# Designing a minibinder for a Sphingomonas DUF4168 protein

The target is a DUF4168 domain-containing protein from unclassified Sphingomonas.

Target sequence: MAMTKCLIGPAAAFSAVVWPAAIPAQDAPLNPSYSQRDIHQYASALFEILAVRRVADGRLKAAPAAERPLIQRQAQTAMTTILAKHGLDEASFNRITAEVQRRPALRRDVRQQVMREGVGF

Starting binder: MSSFSSSSFSSNYDFAIEVAYEILKDELKEALKTGSSKYPEYVAVFKKAFPDELDELLEEILE

Here is the predicted structure of the unmutated complex.
Amino acid sequence: MAMTKCLIGPAAAFSAVVWPAAIPAQDAPLNPSYSQRDIHQYASALFEILAVRRVADGRLKAAPAAERPLIQRQAQTAMTTILAKHGLDEASFNRITAEVQRRPALRRDVRQQVMREGVGF
Amino acid sequence: MSSFSSSSFSSNYDFAIEVAYEILKDELKEALKTGSSKYPEYVAVFKKAFPDELDELLEEILE
Repeated sequence: MAMTKCLIGPAAAFSAVVWPAAIPAQDAPLNPSYSQRDIHQYASALFEILAVRRVADGRLKAAPAAERPLIQRQAQTAMTTILAKHGLDEASFNRITAEVQRRPALRRDVRQQVMREGVGF
Repeated sequence: MSSFSSSSFSSNYDFAIEVAYEILKDELKEALKTGSSKYPEYVAVFKKAFPDELDELLEEILE
């Protein structure tokens, strides 16, 4: 099954000196295409992130101040792990979000998938 | 647009969470305006995603 092509390699993404604008950036389209699979993975990841936020927010309300940094770090890590499970990372997820804000047709497609995801529960 | 402030939690994904809120709000408003039979399902979706914000939203869209 090809669905697990996202492996956990989070440390490698921190190499700050990796991509001079030499090769891939010159051909990037102004309006990148997102497949139905891309939209599905984005919407699924988004709902899981929302669930983590809801749990973390409840924990923070009940927690002493000393525990809050740990709760926030655990939630942030869980959200990043969710992205990896869906073949995404922080950069690609946030890029899709920005595109959703700019592009009405993409926003409509994402909206439909978000509703399918939520109602299917 | 009503300001959406997360309560005490902040993350690198706050922008996406805000966008999700606006998407679900727009769907609820459209379903209410058109009398869609899917309105109760969409309320349930919003409540799953944003349970603490539902009452405020319902007051806003019923203006």

All structures and outcomes here are computed, not measured, and real binding may differ.

## The binder's helices and N-terminal loop

Are two binder swaps, I to L at position 17 and A to I at position 20, predicted to hold the target more firmly?

Result: No, less firmly, so the starting binder remains the parent sequence, the best so far. In helix 1, I20 reaches target V114, but L17 loses target R53. Either swap could be responsible.

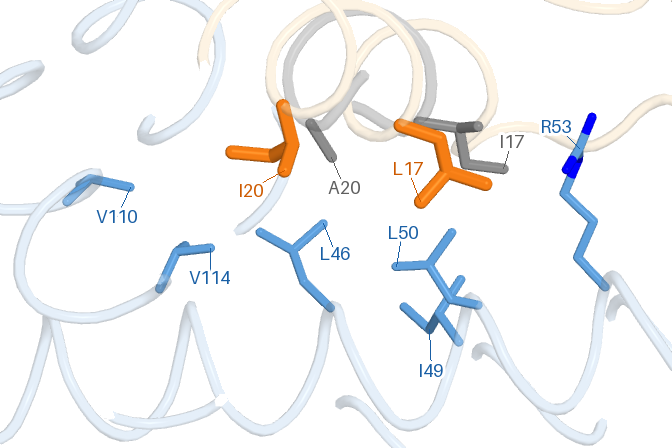
Binder swaps at 17 and 20 near target L46, I49, L50, R53 and V114, with old side chains gray, new ones orange and target residues blue. In every panel, a dashed line is a polar contact in that particular model; the text goes by what most predictions agree on, which may be fewer bonds.

Is predicted binding impaired by N to S at position 12?

Result: No, it's preserved, and the parent sequence stays. Serine, also small and polar, keeps this loop position hydrogen-bonded to target Q76 and E90.

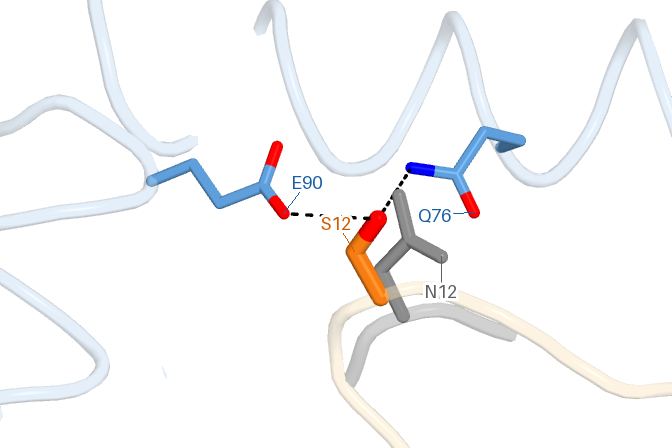
N to S at position 12, with target Q76 and E90.

Do Y to K at position 42 and F to G at position 50 make a stronger or weaker predicted binder?

Result: Weaker. Binder K42 still touches target M115, but G50 has no ring to lay against target L50 and R53. That loss is a plausible cause, though the swaps are not separated.

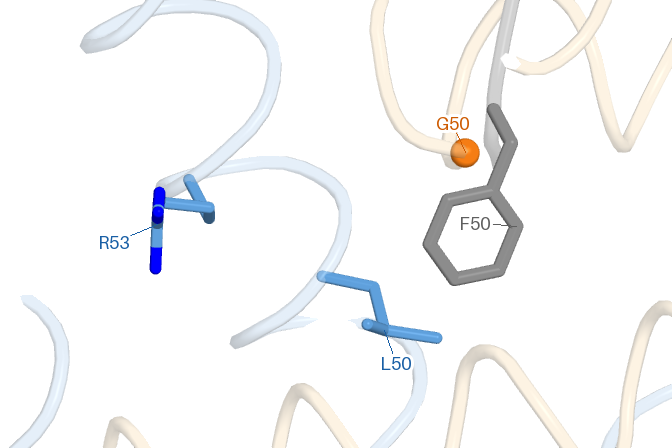
F to G at position 50, with target L50 and R53.

How do F to H at position 4 and Y to A at position 13 affect complex formation?

Result: It is predicted to be strongly disfavoured, and the binder shifts. Position 4 makes no lasting contact either way. Binder Y13 lies against target Q76, M79, L83, E90 and F93 and hydrogen-bonds to T80, whereas alanine keeps only M79, the likelier source of trouble.

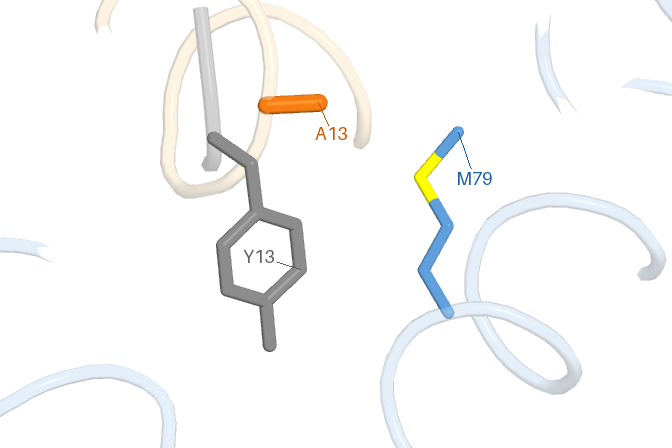
Y to A at position 13, with target M79 and the old binder overlaid on the new pose.

Does S to H at position 8 give a firmer predicted hold than the parent sequence?

Result: No, just as firm, and it is not kept. Histidine trades serine's hydrogen bonds to target D57 for contact with D57 and L60, apparently an even exchange.

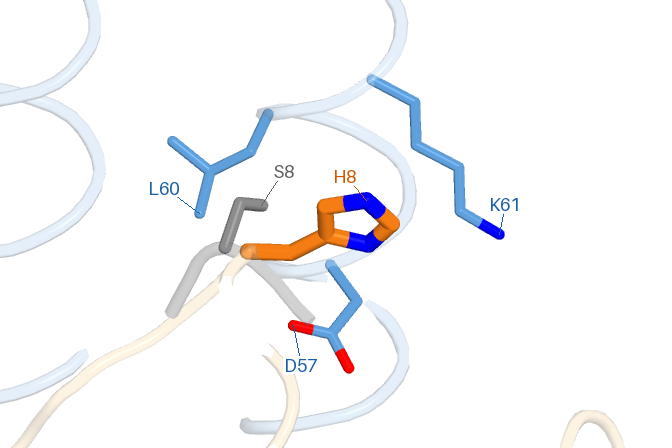
S to H at position 8, with target D57, L60 and K61.

Is predicted binding impaired by V to I at position 45?

Result: Not at all; it's enhanced, and this candidate becomes the parent sequence. In helix 2, isoleucine keeps target F47 and G118 but loses M115 and V119. The benefit may be indirect: binder A20 now meets target L50, binder I23 meets V114, and binder N12 gains a backbone hydrogen bond to N94.

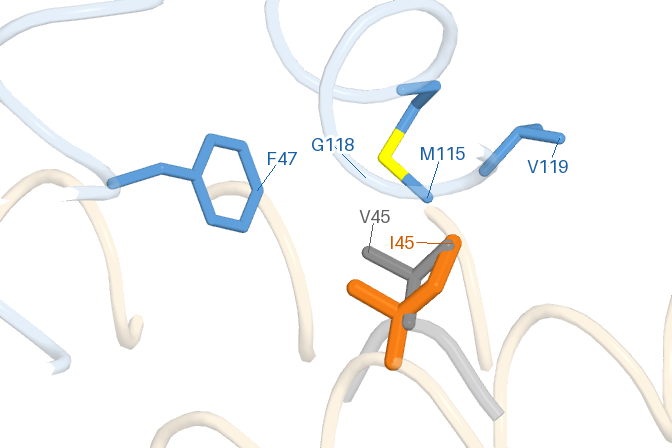
V to I at position 45, with target F47, M115, G118 and V119.

## The loop's aromatic contacts

Do N to F at position 12 and Y to M at position 13 make a stronger or weaker predicted binder?

Result: Much weaker, with a shifted pose. F12 touches target L83, E90 and N94 but loses asparagine's hydrogen bonds. M13 reaches only target I49 and M79, without the bond to T80. This patch seems to need polar groups as well as bulk.

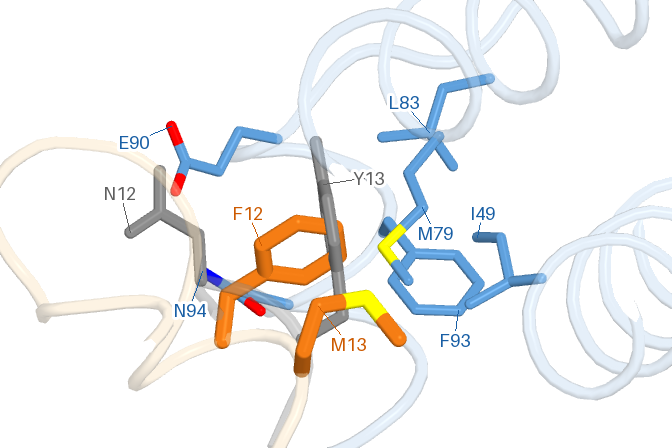
N to F at position 12 and Y to M at position 13, with target I49, M79, L83, E90, F93 and N94 and the old binder overlaid on the new pose.

What does F to W at position 9 do to complex formation?

Result: It is predicted to be unaffected, so F9 stays. Both rings nestle among target R53, A56, L60, Q72, A75 and M79, and a side-chain hydrogen bond to D57 replaces a backbone one.

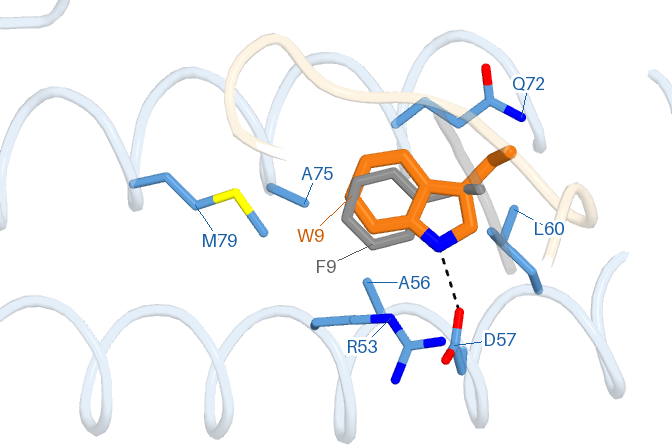
F to W at position 9, with target R53, A56, D57, L60, Q72, A75 and M79.

## Helices 1 and 2

Are F to I at position 15 and A to Q at position 49 expected to hold the target more firmly?

Result: No, less firmly. I15 retains target T97 but loses A98 and Q101. Q49 reaches target F47 and L50, while binder I45 loses F47, perhaps displaced by the longer side chain. Neither swap can be singled out.

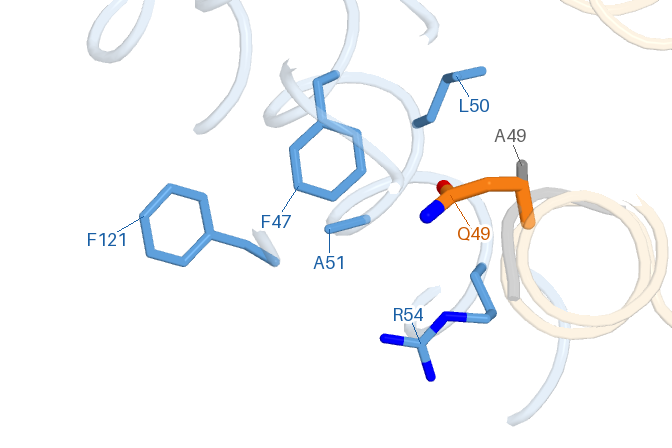
A to Q at position 49, with target F47, L50, R54 and F121.

Is predicted binding impaired by I to R at position 23 with A to F at position 49?

Result: Yes, severely, and the binder cannot be placed reliably. In the parent sequence, I23 rests against target R111 and V114, and A49 only grazes the target. Charge repulsion near R111 or crowding at position 49 is conceivable, but no contacts confirm either.

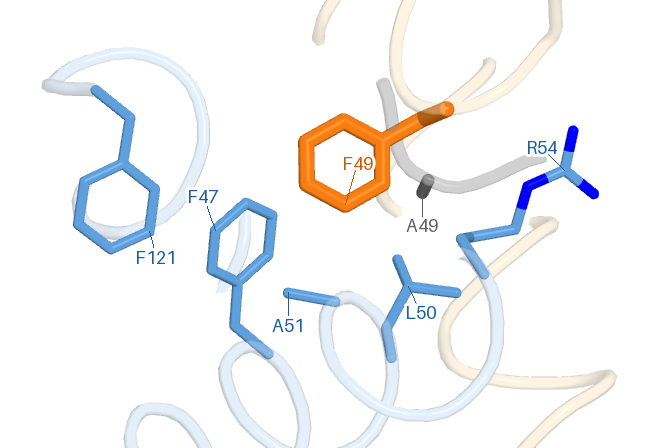
A to F at position 49, with target F47, L50, R54 and F121.

Do A to H at position 20 and Y to L at position 42 make a stronger or weaker predicted binder?

Result: Far weaker. H20 hydrogen-bonds to the target's Y42 but loses L50, and binder L42 loses target M115. Binder I23 also leaves target R111 and V114, suggesting that a bulky, polar histidine may unsettle helix 1, although the other swap could contribute.

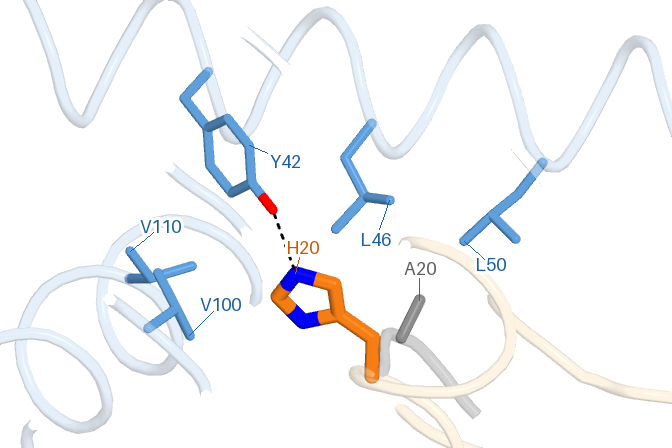
A to H at position 20, with target Y42, L46 and L50.

## Around the loop and helix 1

How do S to G at position 8 and V to L at position 19 affect complex formation?

Result: It is predicted to be favoured, and both swaps enter the parent sequence. S8 by now only skims target D57, whereas flexible G8 makes a backbone hydrogen bond to Q72. L19 moves from target T97 and Q101 to V100, a more hydrophobic partner. Either or both may help.

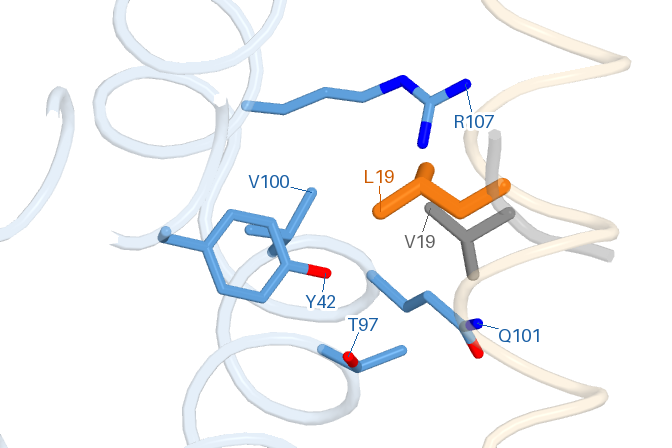
V to L at position 19, with target T97, V100 and Q101.

Do N to S at position 12 and Y to L at position 13 give a firmer predicted hold than this parent sequence?

Result: No, a looser one. S12 hydrogen-bonds to target E90 and N94 but drops Q76. L13 keeps target I49, M79 and F93 while losing L83, E90 and the bond to T80. Serine's earlier neutrality points toward the leucine.

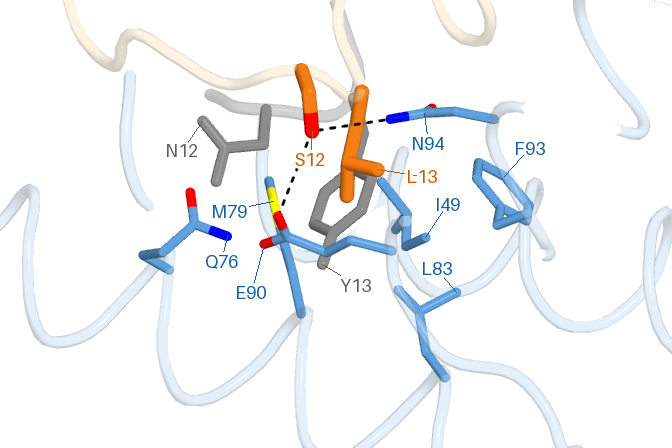
N to S at position 12 and Y to L at position 13, with target Q76, M79, L83, E90, F93 and N94.

Is predicted binding impaired by F to N at position 15 with E to R at position 53?

Result: Yes, impaired. Position 15 only brushes target T97 and Q101, before and after. In helix 3, binder E53 forms a salt bridge with the target's R53, which arginine cannot, so charge reversal is the likelier cause.

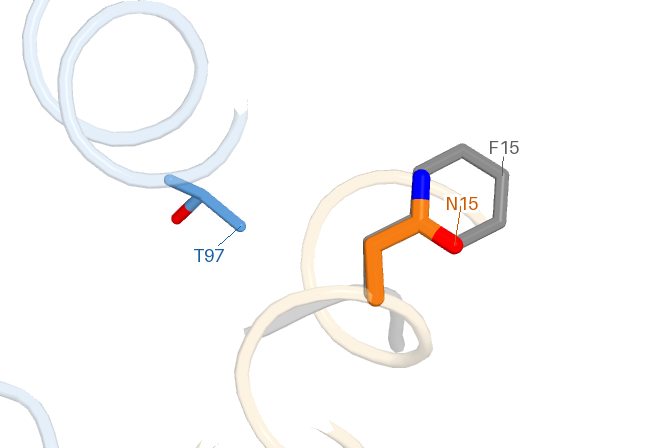
F to N at position 15, with target T97.

Is the candidate with I to A at position 17 predicted to be stronger or weaker than the parent sequence?

Result: Much weaker. Alanine keeps target R53 but cannot reach I49 and L50, probably leaving a hydrophobic gap. The binder's loop also loses backbone hydrogen bonds to target Q72 and Q76.

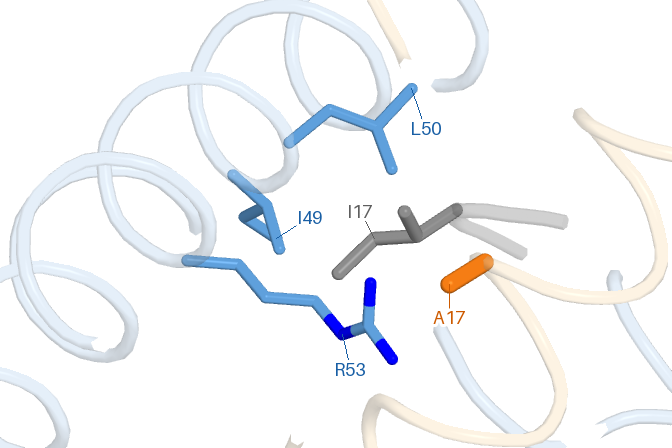
I to A at position 17, with target I49, L50 and R53.

What does Y to L at position 13 do to complex formation by itself?

Result: It is predicted to be disfavoured. Leucine again loses target L83, E90 and the T80 hydrogen bond, so tyrosine's reach and hydroxyl appear to matter beyond simple hydrophobicity.

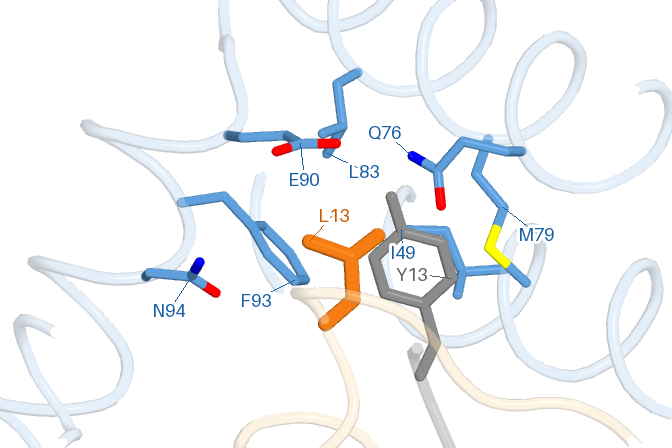
Y to L at position 13, with target I49, M79, L83, E90 and F93.

Are F to W at position 9 and K to E at position 29 expected to hold the target more firmly?

Result: No, just as firmly, and neither is kept. W9 preserves phenylalanine's contacts and hydrogen-bonds to target D57. Position 29, in helix 1, has no stable target partner with either charge.

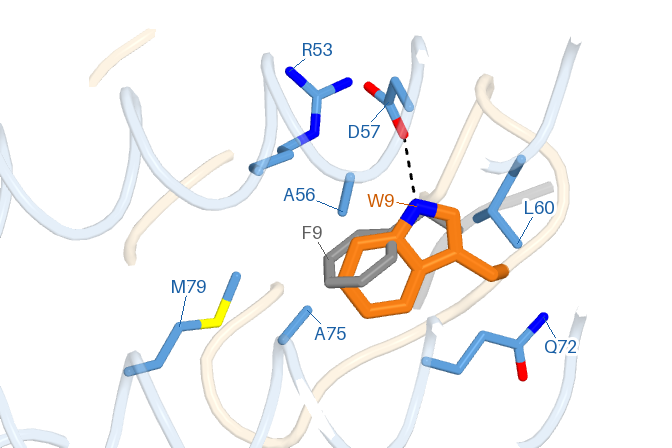
F to W at position 9, with target R53, A56, D57, L60, Q72, A75 and M79.

## What the target wants

The best design carries V to I at position 45, S to G at position 8 and V to L at position 19. Its interface is confidently modelled, and it is predicted to bind far better than the starting binder.

Final binder: MSSFSSSGFSSNYDFAIELAYEILKDELKEALKTGSSKYPEYVAIFKKAFPDELDELLEEILE

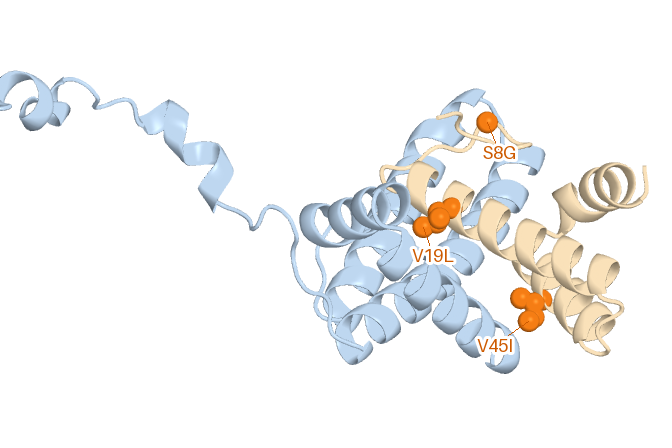
The final complex, with the target pale blue, the binder pale orange and swapped side chains as orange spheres.

The predictions favour two anchors, both tested alone: binder Y13, spanning target M79, L83 and F93 while bonding to T80, and binder I17, against target I49 and L50. Position 9 takes either F or W, and position 12 a small hydrogen-bonding residue. Isoleucine is preferred to valine at 45, and G8 with L19 is favoured as a pair.

Paired swaps suggest, less securely, keeping alanine at binder positions 20 and 49, isoleucine at 23, a ring at 50, and an acid at 53 facing the target's R53. Above all, the predictions argue against shrinking position 17 or replacing the tyrosine at 13 with a nonaromatic residue.